The target is ADP-ribosyl-(dinitrogen reductase) hydrolase from Pseudomonadota.

Target sequence: MRMFLSPATRQKLARTDHNVTEQEIIQCFANRDRVFLTDTRPEHQTPVPTQWFVSETDYGRKLKVVFICDPASKIVDIKSAYPAAPEVERIYTKYASLLT

Starting minibinder sequence: MKLEEVKTLEDAEKYLKEVIEEAKREGYSDEQIFVVARVMIDKIVIKGKKGDISNFDPESKEGKKRLRRVVKRLLPDEGYPDKYLQ

The two are predicted to dock like this:
């Protein structure tokens, strides 16, 4: 099982409106304090559901991270990460239970 | 072992160990291995909440303590503290 960033994902992360590093994504996974959410919108359905969460980097930067994990594929496929808008953070906090 | 075959917390530890060892053999960094392990730990917790893992209740203090011990055995401190372990 491995963490994977496709060339397309790496290009998205480098955009000025994202500007997110792989290290920042790793920090977000480490600092996560609520469960992952699953994207259940009909127009976004995939064979393996997309999961997402909001977390902070080690320096307090709040990011939304989006990934797919199918244990059979043996990858955690990072699809996107970008600054979490206040509305996105509010939705995440409303629906995602604390890990404790 | 496959995730579907995990029936006990001991199976879960064996599964997680295999995931971590495979990633190490493939040359992934400890930080990347940590991400993968965290995702798979969450899947184990979900499975336990459904009642699919005997002798393990992830909502109980005992269950959380047992899982924390498993995680500490597999993911010693590598510079990124695990919130489950704090």
């Amino acid at each position: 099982m491995r963490m994977f960033l496709s060339p397309a994902t790496r290009q998205k992360l480098a955009r000025t409106d994202h500007n997110v590093t792989e290290q920042e994504i790793i920090q977000c996974f480490a600092n996560r304090d609520r469960v992952f959410l699953t994207d259940t919108r009909p127009e976004h359905q995939t064979p393996v559901p997309t999961q997402w969460f909001v977390s902070e980097t080690d320096y307090g930067r709040k990011l939304k991270v989006v990934f797919i994990c199918d244990p059979a594929s043996k990858i955690v496929d990072i699809k996107s990460a970008y600054p979490a808008a206040p509305e996105v953070e509010r939705i995440y906090t409303k629906y995602a239970s604390l890990l404790t | 072992m496959k995730l579907e075959e995990v029936k006990t917390l001991e199976d879960a530890e064996k599964y997680l160990k295999e995931v971590i060892e495979e990633a190490k053999r493939e040359g992934y960094s400890d930080e990347q291995i940590f991400v993968v392990a965290r995702v798979m730990i969450d899947k184990i917790v979900i499975k336990g909440k459904k009642g699919d893992i005997s002798n393990f209740d992830p909502e109980s203090k005992e269950g959380k303590k047992r899982l924390r011990r498993v995680v500490k055995r597999l993911l010693p401190d590598e510079g990124y503290p695990d919130k489950y372990l704090q």

All structures and binding outcomes here are computed predictions, and none rests on an experiment.

Trial 1 makes Lys83Tyr in a binder loop. The variant should bind the target less tightly than the starting design, which remains the running best. An aromatic ring replaces a positive charge, but neither design has a reliable placement on the target, so contacts cannot explain the difference.

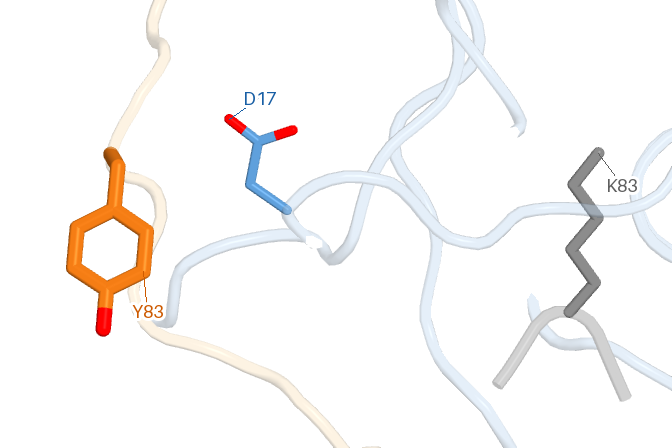
Lys83Tyr near target Asp17, with the old side chain gray, the new one orange and target residues blue. The close-ups each come from a single predicted structure, whose polar contacts are dashed; the text counts only contacts that most of the models share.

Trial 2, Gln32Tyr in the binder's second helix, gives a weaker predicted binder. A flexible amide becomes a bulky ring, and the binding geometry stays uncertain.

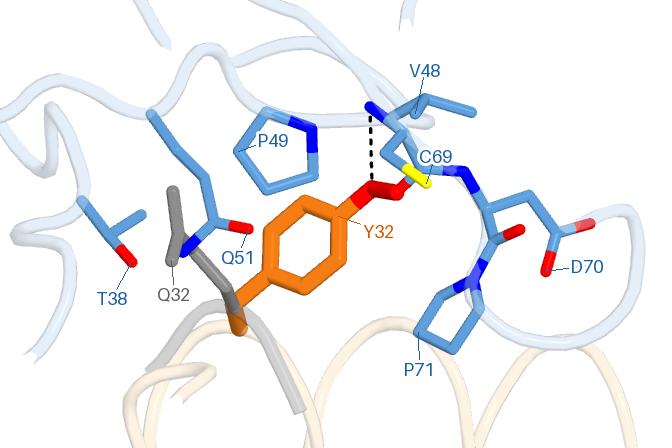
Gln32Tyr with target residues including Thr38, Gln51 and Cys69.

Trial 3 tries Lys83Asp, and modelled binding drops. Reversing this loop charge, like removing it, yields no dependable complex, so Lys83 stays.

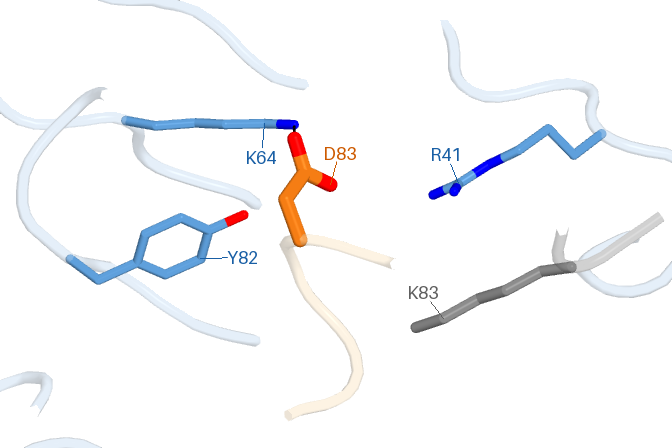
Lys83Asp with target Arg41, Lys64 and Tyr82.

Trial 4 combines Glu22Lys in the first helix with Glu31Val and Phe34Leu in the second. Predicted engagement of the target wanes. The binder loses acidic groups and an aromatic ring, but no placement is trustworthy and the effects cannot be separated.

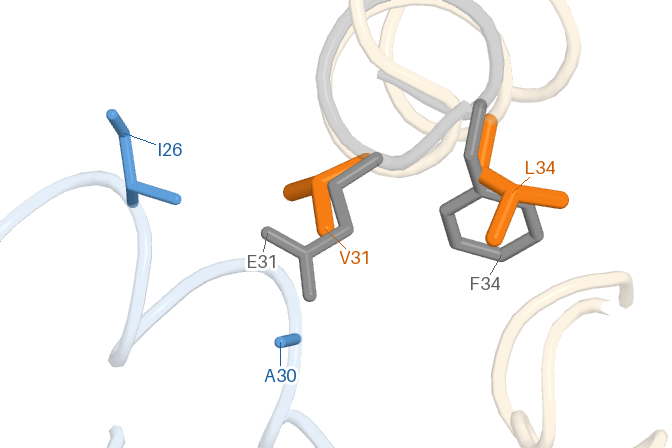
Glu31Val and Phe34Leu with target Ile26 and Ala30.

For trial 5, Val36Trp in the second helix, the computed result is weaker binding. The much larger hydrophobic side chain does not settle the binder onto a site.

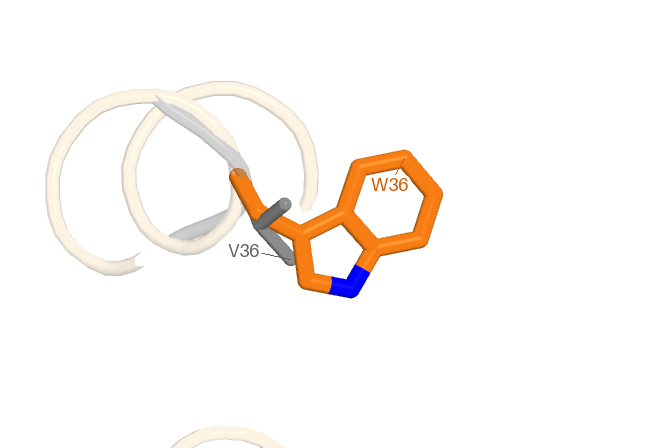
Val36Trp, with no target residue close enough to draw.

Trial 6 joins Glu26Asp in the first helix, Arg38Lys in the second and the loop mutation Lys83Gln. This variant should bind less tightly than the running best. Only Lys83Gln alters charge, and the docking is again too uncertain to suggest a cause.

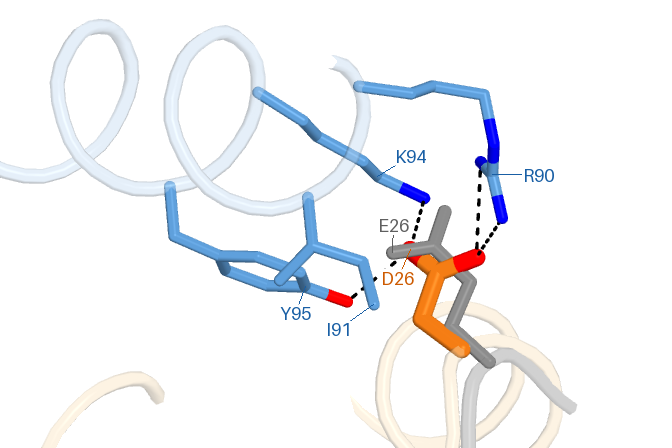
Glu26Asp with target Arg90, Ile91, Lys94 and Tyr95.

Trial 7, the loop mutation Tyr80His, is predicted to make a weaker binder. The smaller, more polar ring leaves the placement unresolved, and the starting design is still the running best.

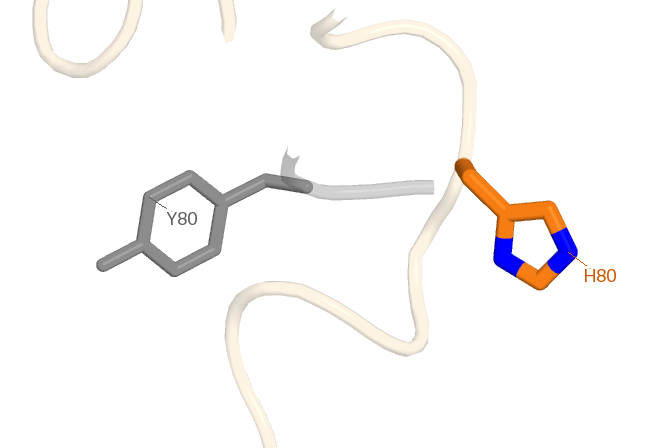
Tyr80His, with no target residue close enough to draw.

Trial 8 tries Asp82Lys in the same loop, and modelled binding rises. The binder now takes up a well-defined position, although Lys82 makes no lasting contact with the target. Target Asp58 lies in the vicinity, so exchanging a negative charge for a positive one may help through longer-range electrostatics. Asp82Lys is carried forward in the new running best.

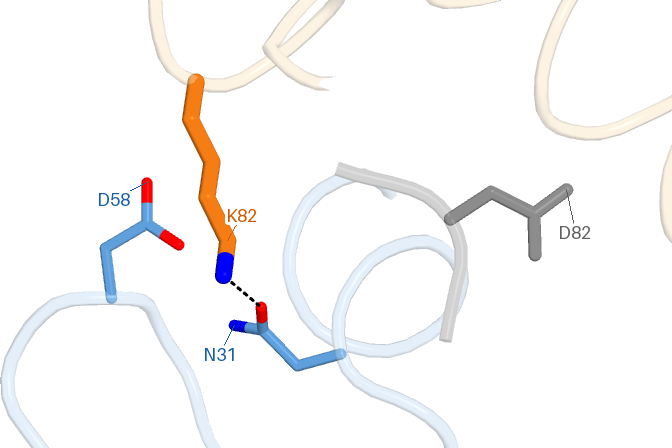
Asp82Lys with target Asn31 and Asp58.

In trial 9, with Ala23Gly in the first helix, predicted engagement weakens. Either residue only grazes target Met1. Binder Tyr15 and Val19 gain packing against target Lys74, and binder Met40 against target Cys69, while binder Val36 loses target Met3. Glycine's tendency to loosen helices may outweigh the gains, but the contacts give no clear answer.

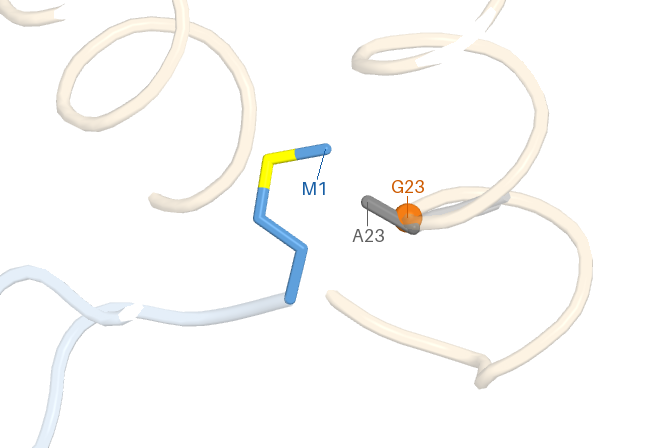
Ala23Gly with target Met1.

For trial 10, Met40Phe in the second helix, the computed result is weaker binding. Methionine rests against target Met1 and Pro71, whereas phenylalanine meets target Cys69, Pro71 and Lys74. The binder's Met1 and Tyr15 gain hydrogen bonds, but its Val19 leaves target Met1 and its Lys43 loses a hydrogen bond to the backbone of target Cys69. The rigid ring seems to trade useful contacts for poorer ones.

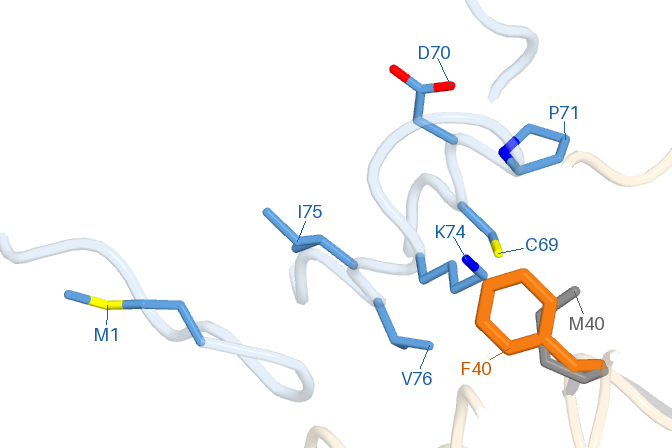
Met40Phe with target residues including Met1, Cys69, Pro71 and Lys74.

The Leu3Ile variant of trial 11 should bind less tightly than the running best. Leu3, in a binder loop, lies against target Pro71, and with isoleucine the complex is no longer reliably placed. The two side chains are the same size, which suggests that the position of the branch matters.

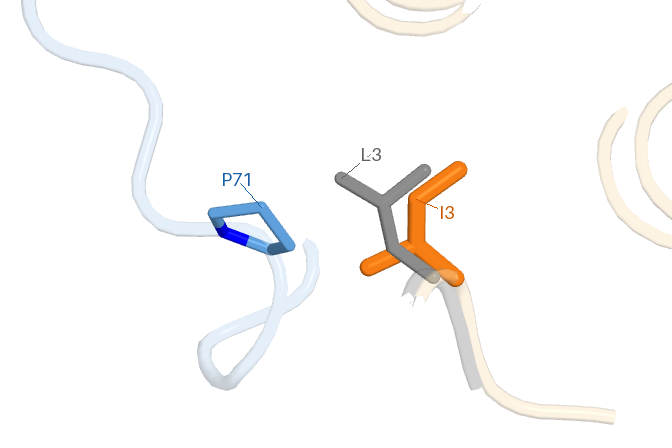
Leu3Ile with target Pro71.

Trial 12 combines Arg38Glu and Asp42Glu in the second helix with Lys82Glu, giving a weaker predicted binder. Locally the chemistry looks attractive. Binder Arg38 sits near the like charge of target Arg32, whereas Glu38 and Glu42 both form salt bridges with it, and Glu42 adds target Val35 to the existing contact with Phe36. However, binder Glu22 loses its salt bridge to target Lys74, and binder Gln32 its hydrogen bond to target Glu22. Restoring a negative charge at position 82 may undo the benefit of trial 8, though no mutation is isolated here.

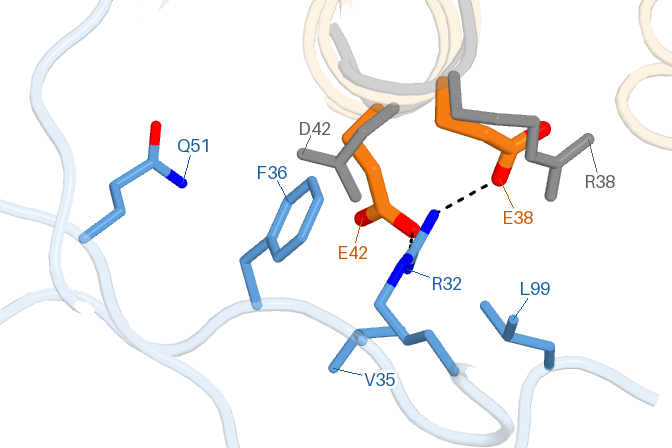
Asp42Glu and Arg38Glu with target residues including Arg32, Val35 and Phe36.

Trial 13 tries Tyr15Val in the first helix, and modelled binding drops sharply. Tyr15 only brushes target Pro71, yet the valine variant has no dependable placement. So slight a contact does not explain the loss; the ring may instead support the binder's own fold.

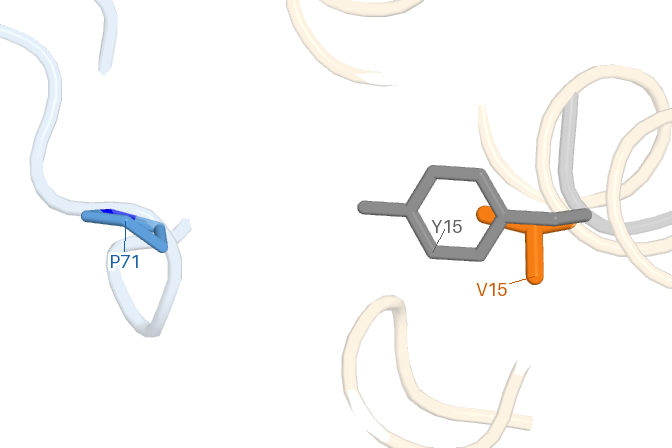
Tyr15Val with target Pro71.

In trial 14, with Glu22Trp in the first helix, predicted engagement intensifies. A salt bridge to target Lys74 gives way to packing against the same residue, plausibly because lysine's long hydrocarbon stem suits a broad ring. The binder shifts: its Val19 and Met40 also reach Lys74, and its Asp42 pairs with target Arg32, while some packing against target Met1 and Arg2 is lost. Trp22 joins Lys82 in the running best.

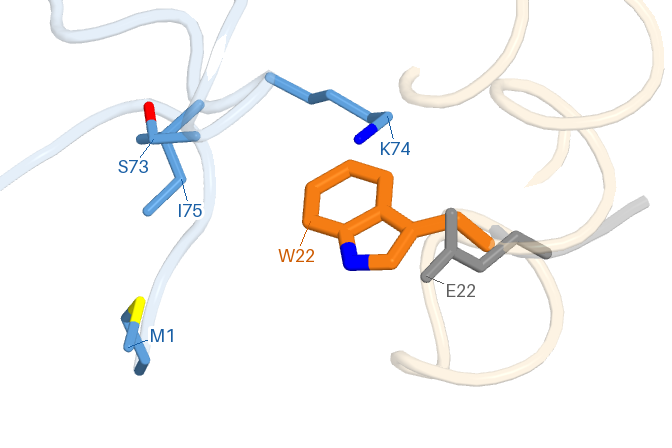
Glu22Trp with target Met1, Ser73, Lys74 and Ile75.

For trial 15, Val35Arg in the second helix, the computed result is far weaker binding. Val35 nestles among target Met3, Phe4, Ile26 and Phe29, and the arginine variant has no reliable binding geometry. This hydrophobic patch probably cannot accommodate a long, charged side chain.

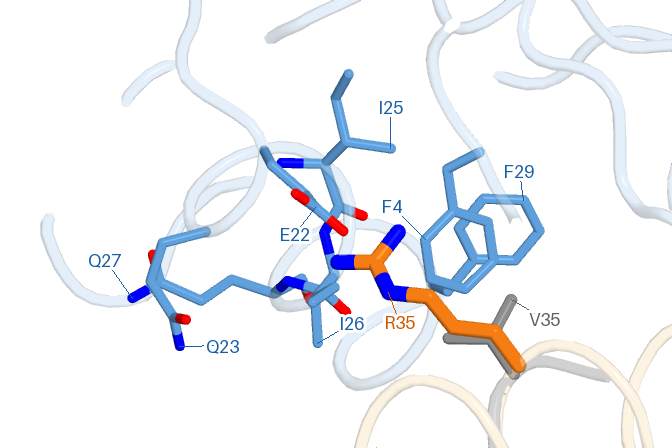
Val35Arg with target residues including Phe4, Ile26 and Phe29.

Trial 16 combines Val19Trp and Ala23Gly in the first helix with Arg38Glu in the second. The variant should bind far more tightly than the running best. Where Val19 meets target Lys74, Trp19 lies against target Met1, and as the binder shifts, its Trp22 and Tyr28 gather there too. Gly23, like the alanine, has no steady contact. Glu38 replaces the like-charge approach to target Arg32 with a salt bridge and a backbone hydrogen bond, and also rests against target Phe29.

The shift has costs, including the packing of binder Leu3 with target Pro71 and of binder Val35 with target Ile26, and it brings binder Glu31 near the like charge of target Glu22. Aromatic packing and better charge pairing plausibly outweigh these. Still, Ala23Gly and Arg38Glu each appear in an earlier losing variant and Val19Trp is never tested alone, so the credit belongs to the set. All three are carried forward.

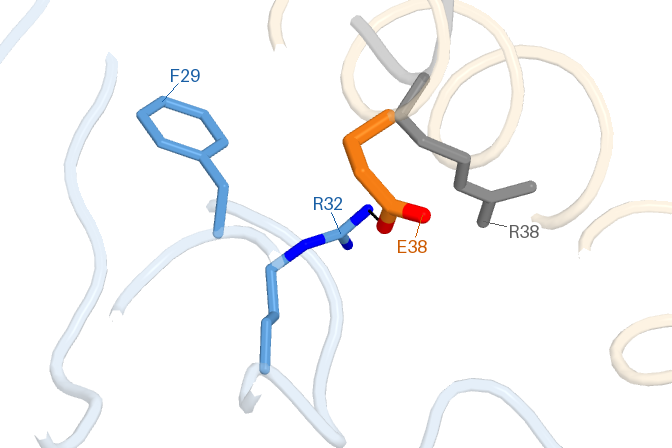
Arg38Glu with target Phe29 and Arg32.

Trial 17, the loop mutation Ser60Leu, is predicted to make an about equally effective binder. Both side chains merely skim target Thr100, so leucine appears to find little surface to bury. A new salt bridge between binder Lys83 and target Asp33 brings no clear advantage, and Ser60 stays.

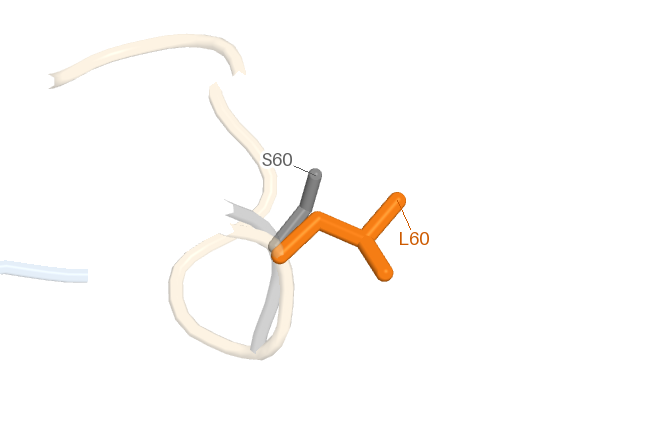
Ser60Leu, with no target residue close enough to draw.

Trial 18 tries Lys43Arg in the second helix, and modelled binding holds roughly steady. The charge is conserved, and either residue makes only glancing contact with target Cys69. The running best is unchanged.

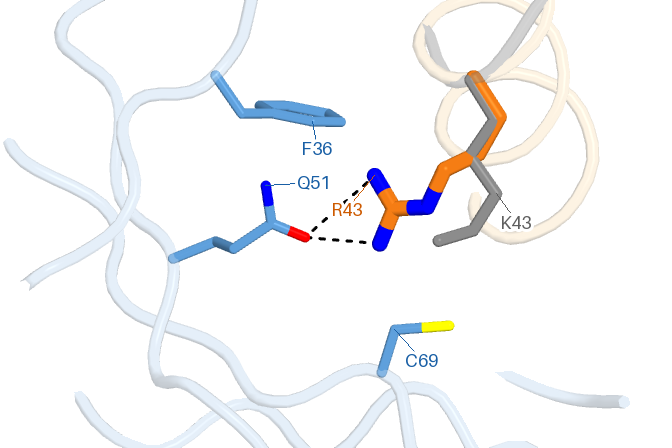
Lys43Arg with target Phe36, Gln51 and Cys69.

The best design overall is that of trial 16. It carries Val19Trp, Glu22Trp, Ala23Gly, Arg38Glu and Asp82Lys, has a confidently modelled interface, and is predicted to bind far better than the start.

Final sequence: MKLEEVKTLEDAEKYLKEWIEWGKREGYSDEQIFVVAEVMIDKIVIKGKKGDISNFDPESKEGKKRLRRVVKRLLPDEGYPKKYLQ

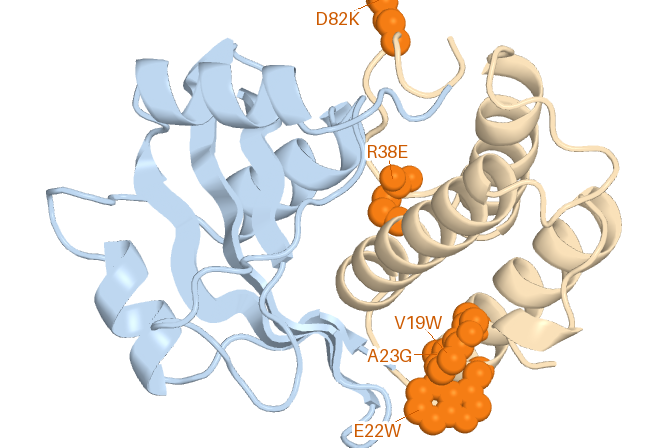
The final complex, with the target pale blue, the binder pale orange and the side chains that differ from the start as orange spheres.

Against this target, the predictions favor a second helix with a hydrophobic face. Binder Phe34 covers target Ile26, Phe29 and Ala30, binder Val35 meets target Met3 and Phe29, and binder Val39 fits against target Phe36, Phe67, Cys69 and Val76. They also favor aromatic side chains at binder positions 19, 22 and 28 around target Met1, supported by binder Val36 and Met40, with binder Gln32 hydrogen bonding to the backbone of target Met3. In the best design, acidic residues at binder positions 38 and 42 pair with target Arg32, although such pairing does not rescue trial 12. Lysine is the preferred residue of those tried at binder positions 82 and 83, the first without steady contact and the second pairing with target Glu56.

The predictions argue against a long, charged side chain at binder position 35, an acid at 82 and phenylalanine at 40. They also caution against replacing Leu3 or Tyr15 just because their contacts look minor, while the mutations tried at the peripheral positions 43 and 60 offer no clear gain.